Scientist: Our target is a bacterial toxin of the RelE/ParE family, from a type II toxin-antitoxin system. The site spans its N-terminus and neighbouring strands, helices and loops, and the binder is an antibody Fv.

The target sequence: MHELIFTPQADADLREIENNPSQRNILKAVRKCLGLLETNLRHPSLETHEFRSLKGLNGEKVYEAYVQQKTPGAYRVFWYYGPERGMITIVAITPHP

The starting design: VH: QVQLQESGPGLVKPSETLSLTCTVSGFSLTRYALHWVRQAPGKGLEWLGVIGFGELRNYNTPFTSRLTISVDTSKNQFSLKLSSVTAADTAVYYCARSSSSALGHWGQGTLVTVSS VL: EIVLTQSPDFQSVTPKEKVTITCRASQSVSDYLHWYQQKPDQSPKLLIKHADELLSGIPSRFSGSGSGTDFTLTINSLEAEDAATYYCQQTDEGPLTFGQGTKLEIK

Here is the predicted structure of the unmutated complex.
Amino acid sequence: MHELIFTPQADADLREIENNPSQRNILKAVRKCLGLLETNLRHPSLETHEFRSLKGLNGEKVYEAYVQQKTPGAYRVFWYYGPERGMITIVAITPHP
Amino acid sequence: QVQLQESGPGLVKPSETLSLTCTVSGFSLTRYALHWVRQAPGKGLEWLGVIGFGELRNYNTPFTSRLTISVDTSKNQFSLKLSSVTAADTAVYYCARSSSSALGHWGQGTLVTVSS
Amino acid sequence: EIVLTQSPDFQSVTPKEKVTITCRASQSVSDYLHWYQQKPDQSPKLLIKHADELLSGIPSRFSGSGSGTDFTLTINSLEAEDAATYYCQQTDEGPLTFGQGTKLEIK
Repeated sequence: MHELIFTPQADADLREIENNPSQRNILKAVRKCLGLLETNLRHPSLETHEFRSLKGLNGEKVYEAYVQQKTPGAYRVFWYYGPERGMITIVAITPHP
Repeated sequence: QVQLQESGPGLVKPSETLSLTCTVSGFSLTRYALHWVRQAPGKGLEWLGVIGFGELRNYNTPFTSRLTISVDTSKNQFSLKLSSVTAADTAVYYCARSSSSALGHWGQGTLVTVSS
Repeated sequence: EIVLTQSPDFQSVTPKEKVTITCRASQSVSDYLHWYQQKPDQSPKLLIKHADELLSGIPSRFSGSGSGTDFTLTINSLEAEDAATYYCQQTDEGPLTFGQGTKLEIK
């Protein structure tokens, strides 16, 4: 189980979804993904993979989790372990082409 | 400041539904994991379940058929409903928020007695 | 389900003495083990997270150690206010579980 820390970019990403009434179903899916990251990081539906083309500011390995696996253009959550034990940092929440 | 406070009826009749509310302040309840924990009189702590980011629910195995945890963001509240209660459900009920992976913030607890 | 077994269940202790409480997990929990203090009629209070991280405002006489399956809470010089029940908790794998508790009393 982990506490989620949001970068300014990730916080802005989430607020944009929260403030868009047409994205209520996507907001629910994003919050479910964040809840899985927080409570069961190894859950298979996350399809967690290292995203090697991006590193954290201190060289941390960045992982990608899927929000809506079966929907084309579904959102992804990018994250890394830290800054402290029992924490993960959410870097971005964005649609995946 | 982070605060959590439980509220609800102190007495519930057997076979009925126990319903409790936790009112939160100082944080967004859709940005954290929120837990229910109980303690029967003279006994240890028992984890009941969690709601993650207002959407993901995970319940302790004995409670999967009886427990519902839900959120009302407009009221800054999350709630517990436990159906078909017996005397074994008599306990102090706590709401809690995570800090790292530990439970760093707790409500004061509320005693619920199941009795005819 | 991960079972946490604390030892001892109960201990009566003279002030100023060193107190050691152990917690053994039925499988490795890495360092996802935490310690709580609970005084009568109060909520649990987090003392130590991740085996050895003392929370701000907790007296330095408290310390924790261990990793994997074997963990220890130490009170280096017991004070009267430390009379309480102590619980370990793991958060490595759901369902989250607590030890059965260790009650400390002052002689």

Colleague: The structures and the shifts in binding are all computed predictions, not measurements. Numbering runs sequentially along each chain, and each variant is compared with the template, meaning the best design so far.

Scientist: What happens with heavy-chain S100→Y and L103→F, both in CDR-H3?

Colleague: The variant comes out far behind in the prediction. Heavy-chain S100 hydrogen-bonds through its backbone to target E3, while L103 has no lasting contact. With both rings added, the complex has no reliable placement. Crowding is plausible, but neither change can be singled out.

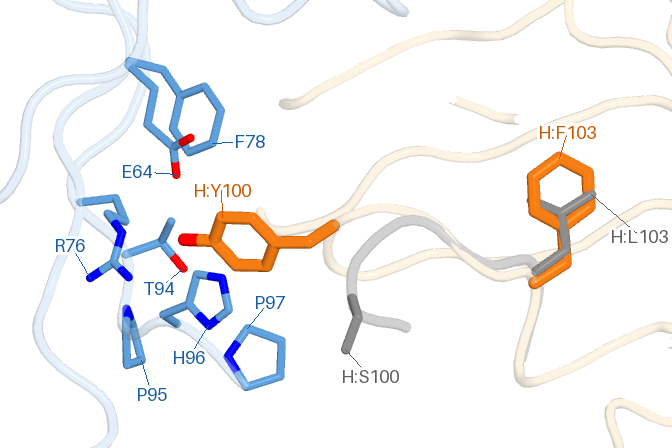
Heavy-chain S100→Y and L103→F near target R76, F78 and H96, with the old binder laid onto the new pose, old side chains gray, new ones orange and target residues blue. In every panel, a dashed line is a polar contact in that particular model; the discussion ignores those that don't recur across predictions.

Scientist: And heavy-chain L103→I alone?

Colleague: It is predicted to be harmless, with no real gain, so the template stays. Neither side chain steadily touches the target, which may explain the tolerance. Elsewhere, heavy-chain F53 picks up contact with target L14.

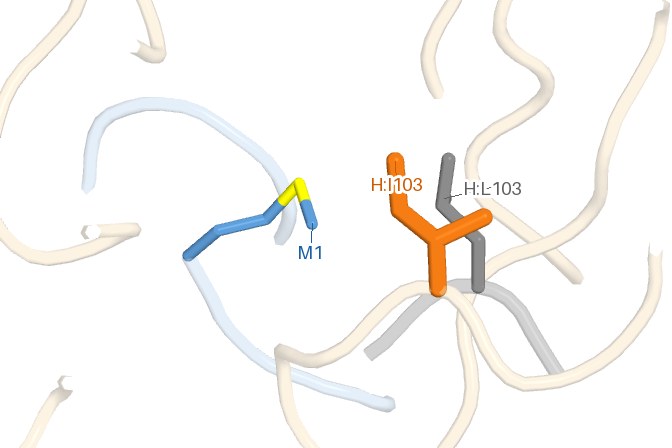
Heavy-chain L103→I, shown with target M1.

Scientist: How about heavy-chain F53→D with light-chain E53→N?

Colleague: The calculation strongly disfavors the pair. In the template, heavy-chain F53 in CDR-H2 nestles against target L4, F6, L34 and E38, and light-chain E53 forms a salt bridge with target R85. The variant finds no convincing pose. A charge probably suits that largely hydrophobic patch poorly, though giving up the salt bridge may also matter.

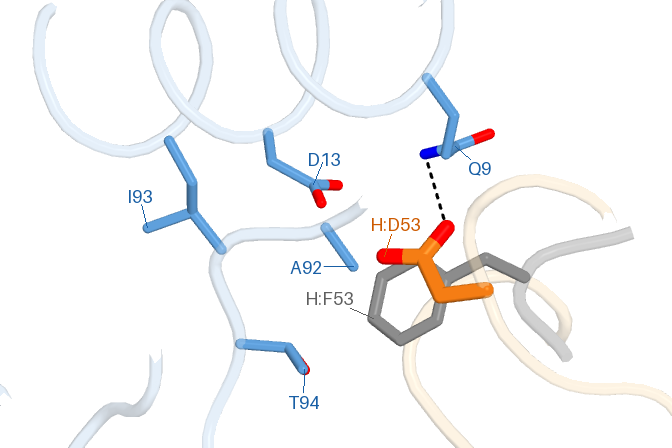
Heavy-chain F53→D near target Q9, D13 and I93, with the old binder laid onto the new pose.

Scientist: What does heavy-chain A33→H do in CDR-H1?

Colleague: It makes the antibody much less likely to bind, by the model. Alanine lies against target E38 and hydrogen-bonds to it through the backbone. With histidine the docking becomes uncertain, suggesting little room for a rigid ring.

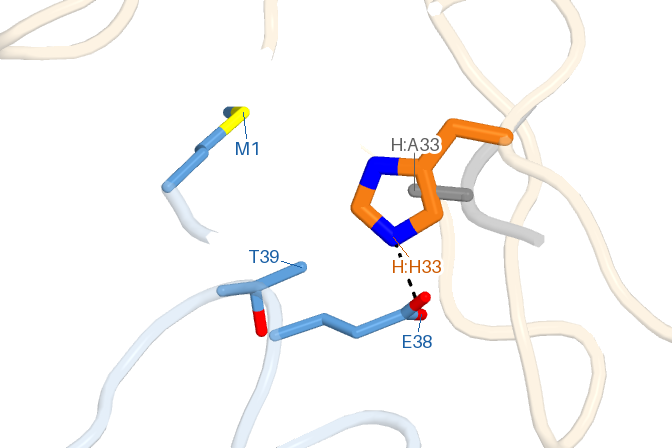
Heavy-chain A33→H beside target M1, E38 and T39.

Scientist: And heavy-chain G52→A in CDR-H2?

Colleague: That comes out ahead in the prediction and becomes the template. Glycine only grazes target E38, whereas alanine rests on target G35. Having no side chain, that helical target residue probably leaves a hollow that a methyl group can fill. Heavy-chain S100 also gains a hydrogen bond to target E3.

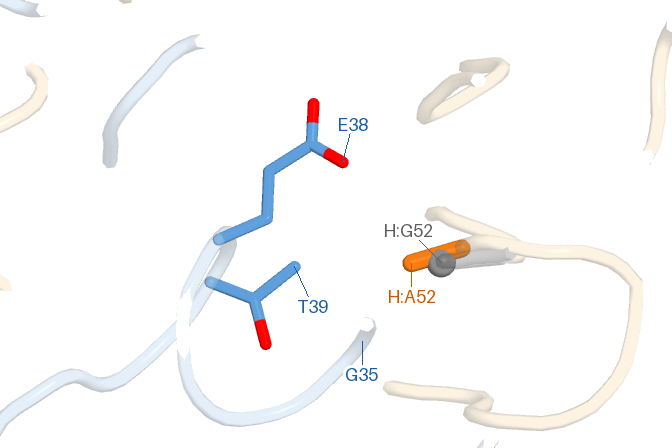
Heavy-chain G52→A beside target G35, E38 and T39.

Scientist: What about light-chain Y32→W in CDR-L1?

Colleague: It is predicted to be harmful. Tyrosine both touches and hydrogen-bonds to target H2. Tryptophan spreads over target M1, H2 and G86 but loses that bond, and the backbone of light-chain H50 loses its bond to target R85. Broader contact apparently does not replace these polar interactions.

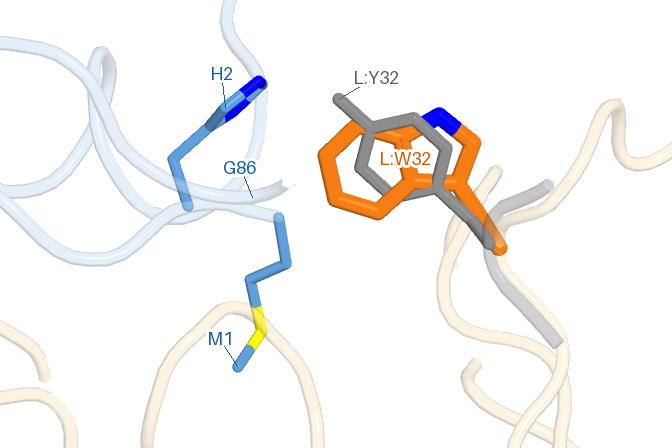
Light-chain Y32→W with target M1, H2 and G86.

Scientist: Suppose we combine heavy-chain R31→I and A33→D?

Colleague: The variant falls behind in the prediction. Heavy-chain R31 forms salt bridges with target D11 and E18, and heavy-chain A33 holds target E38. Neither replacement keeps a stable contact, and the pose shifts. Losing the positive charge and putting an acid near E38 could both contribute.

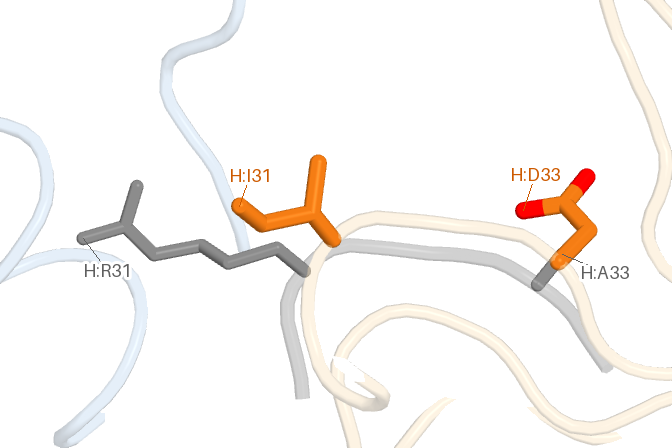
Heavy-chain R31→I and A33→D, with the old binder laid onto the new pose and no target residue close enough to draw.

Scientist: How does heavy-chain E55→G fare?

Colleague: The calculation favors it, and it joins the template. This CDR-H2 glutamate lies against target K28, R31 and K32, while glycine has no persistent contact. However, the heavy-chain F53 backbone gains a hydrogen bond to target E38, and light-chain H50 gains one to the backbone of target R85. Heavy-chain R31 also leaves target L14 and the like-charged R15. Glycine may let the loop settle more comfortably.

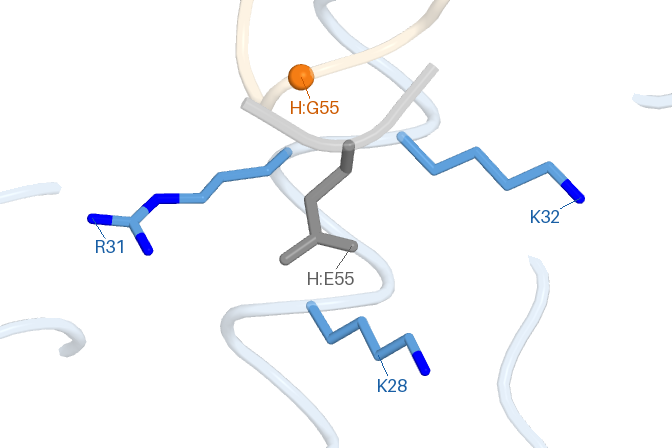
Heavy-chain E55→G with target K28, R31 and K32.

Scientist: What about heavy-chain F53→Y with R57→T?

Colleague: Together they are predicted to be helpful, and both enter the template. Tyrosine keeps the ring's contacts with target L4, F6, R31 and L34 and the backbone bond to E38, losing only L14. Neither residue at heavy-chain position 57 steadily meets the target, so the contacts don't explain the gain.

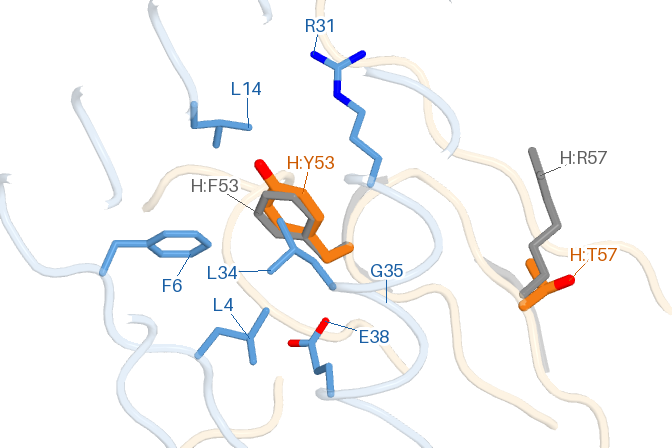
Heavy-chain F53→Y and R57→T with target L4, F6, L14, R31, L34 and E38.

Scientist: And heavy-chain S100→Y with S101→T?

Colleague: That variant is far less likely to bind, by the model. Heavy-chain S100 bonds to target E3 and sits against G86 and M87, while heavy-chain S101 hydrogen-bonds to the backbone of target M1. The larger pair yields no trustworthy pose. Both variants containing this tyrosine fare badly, which suggests a tight space, though neither isolates it.

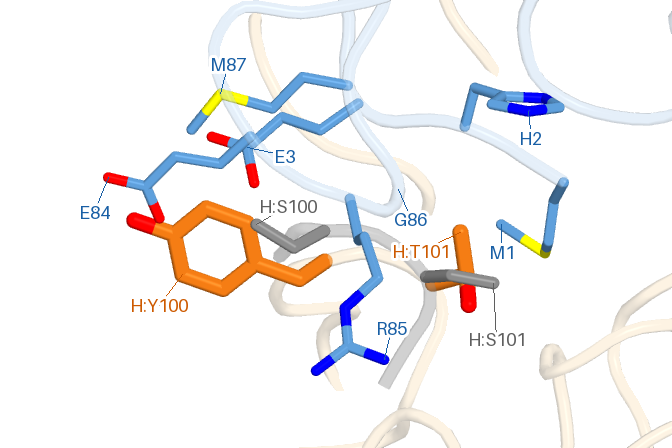
Heavy-chain S100→Y and S101→T near target M1, E3, G86 and M87.

Scientist: What comes of heavy-chain G54→L with light-chain L96→F?

Colleague: The pair is disfavored by the calculation. Leucine presses on target R31, which glycine only brushes, and phenylalanine in CDR-L3 reaches target T39 as well as M1. But heavy-chain Y53 loses target R31, and heavy-chain N58 loses its hydrogen bond to T39. The added bulk may displace more useful contacts.

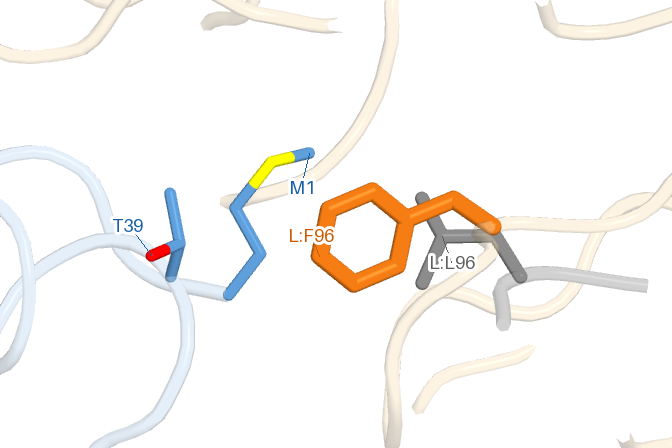
Light-chain L96→F with target M1 and T39.

Scientist: How about light-chain Y32→H and D92→E?

Colleague: They come out behind in the prediction. Histidine hardly reaches target M1 and H2, forfeiting tyrosine's hydrogen bond. Glutamate preserves the salt bridge to target R42, but not the bond that aspartate's backbone makes to it. Reach and geometry seem to matter, though either change could be responsible.

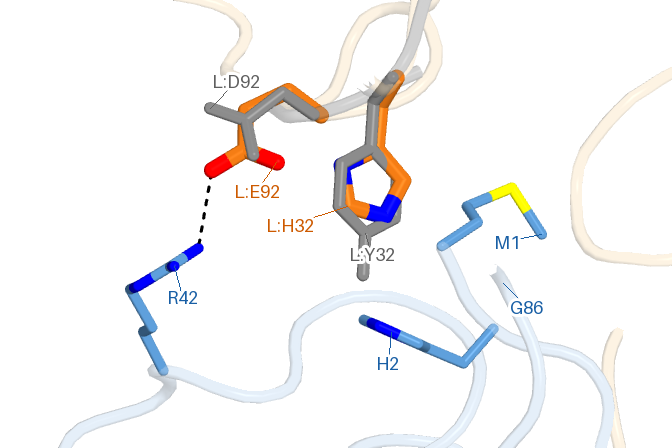
Light-chain Y32→H and D92→E with target M1, H2, R42 and G86.

Scientist: And light-chain H50→Q in CDR-L2?

Colleague: It comes out about level in the prediction, so the template keeps histidine. Glutamine reproduces the hydrogen bonds and packing with target R85, suggesting that either polar side chain can serve here.

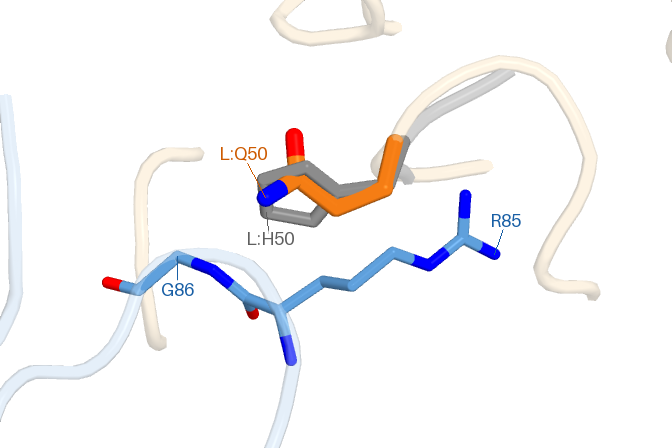
Light-chain H50→Q beside target R85 and G86.

Scientist: What does heavy-chain G54→S do?

Colleague: It is predicted to be very harmful. Serine gains a hydrogen bond to the backbone of target R31, yet heavy-chain Y53 loses contact with that residue. Target M1 also loses its bond from heavy-chain S101 and its packing with light-chain T91. Since the leucine variant trails too, but by less, the loop may depend on glycine's backbone freedom more than its size.

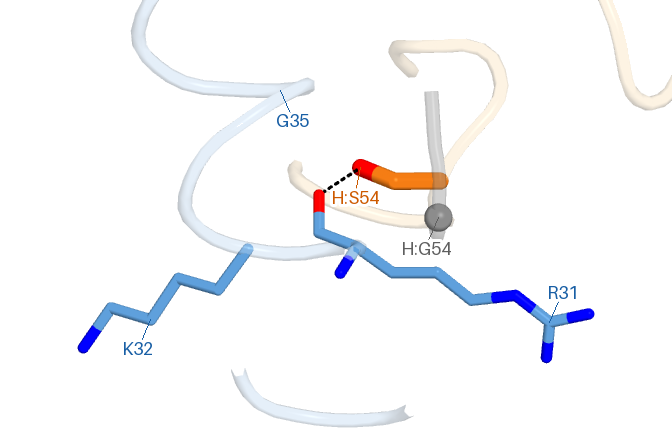
Heavy-chain G54→S beside target R31, K32 and G35.

Scientist: What if we exchange charges, with heavy-chain R31→D and light-chain D31→R?

Colleague: The exchange lands far behind in the prediction. The heavy-chain position loses its salt bridge to target D11 and its contact with F6. The light-chain position trades a salt bridge to target R85 for a like charge beside it. Both reversals appear to oppose the target's local charge, though their shares are unknown.

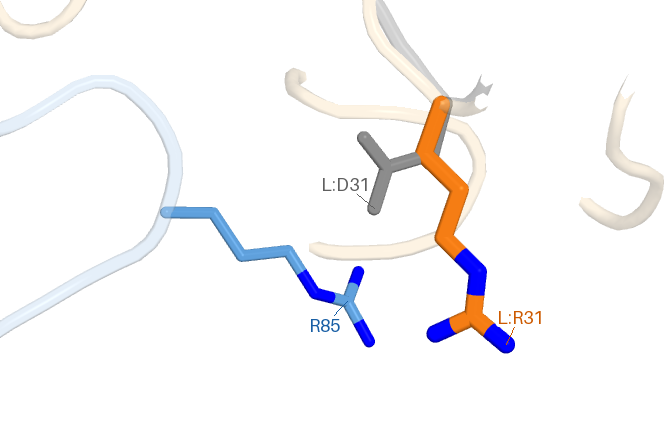
Light-chain D31→R beside target R85.

Scientist: And heavy-chain A33→R?

Colleague: By the model, it is less likely to bind. Arginine forms salt bridges with target E3 and E38, but alanine's backbone bond to E38 disappears. So do the bond from heavy-chain N58 to target T39 and some packing around target M1. Even a complementary charge seems unable to pay for extra bulk here.

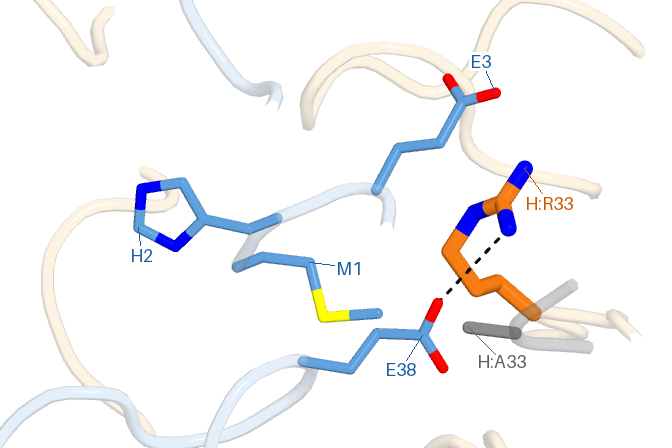
Heavy-chain A33→R with target M1, H2, E3 and E38.

Scientist: What happens on reverting with heavy-chain Y53→F?

Colleague: The calculation shows no clear preference, and tyrosine stays. Phenylalanine makes the same contacts and adds target L14, so the hydroxyl looks dispensable. This hints that heavy-chain R57→T contributes to the earlier paired gain, though no contact shows how.

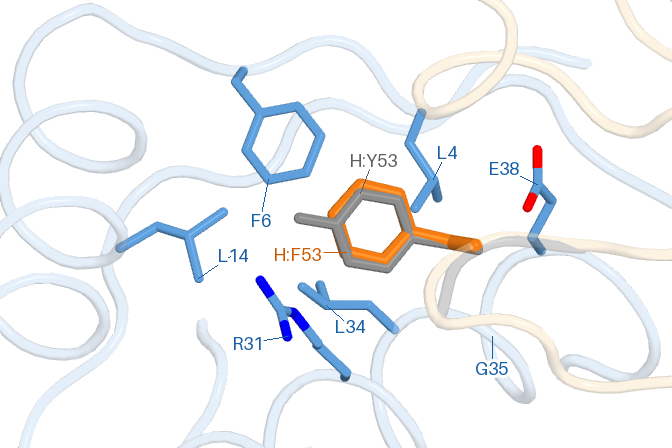
Heavy-chain Y53→F with target L4, F6, L14, R31, L34 and E38.

Scientist: And heavy-chain Y53→V?

Colleague: That is heavily disfavored by the calculation. Valine touches target E38 and retains the backbone bond, but no longer reaches target L4, F6, R31 or L34. Hydrogen bonds to the backbones of target M1 and R85 also go. The patch seems to need a ring's reach as well as hydrophobicity.

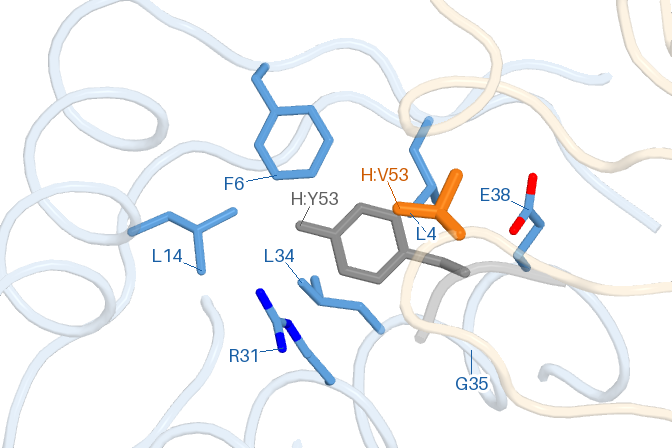
Heavy-chain Y53→V with target L4, F6, R31, L34 and E38.

Scientist: Which design is best overall?

Colleague: The template carrying heavy-chain G52→A, F53→Y, E55→G and R57→T, all in CDR-H2. It comes out far ahead of the start in the prediction, with a confidently modelled interface.

Its sequence: VH: QVQLQESGPGLVKPSETLSLTCTVSGFSLTRYALHWVRQAPGKGLEWLGVIAYGGLTNYNTPFTSRLTISVDTSKNQFSLKLSSVTAADTAVYYCARSSSSALGHWGQGTLVTVSS VL: EIVLTQSPDFQSVTPKEKVTITCRASQSVSDYLHWYQQKPDQSPKLLIKHADELLSGIPSRFSGSGSGTDFTLTINSLEAEDAATYYCQQTDEGPLTFGQGTKLEIK

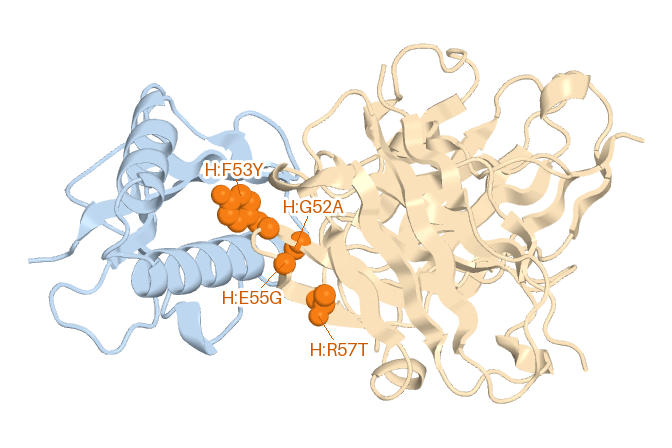
The whole final complex, with the target pale blue, the binder pale orange and side chains that differ from the start as orange spheres.

Scientist: So what does this target want from a binder?

Colleague: The predictions favor an aromatic ring, tyrosine or phenylalanine, at heavy-chain 53, covering target L4, F6 and L34. Around it they prefer small heavy-chain residues: alanine at 52 against target G35, alanine at 33 against E38, and glycine at 54 and 55.

At the target's N-terminus, the favored design keeps heavy-chain S100 and S101 and light-chain Y32, with their hydrogen bonds. It also matches charges, pairing heavy-chain R31 with target D11, light-chain D92 with target R42, and light-chain D31, D52 and E53 with target R85. Support for the serines and charges comes from contacts and paired changes only. Light-chain 50 accepts histidine or glutamine.

The predictions argue against removing the ring, reversing those charges or enlarging the small residues, since a new contact often comes at the cost of existing hydrogen bonds.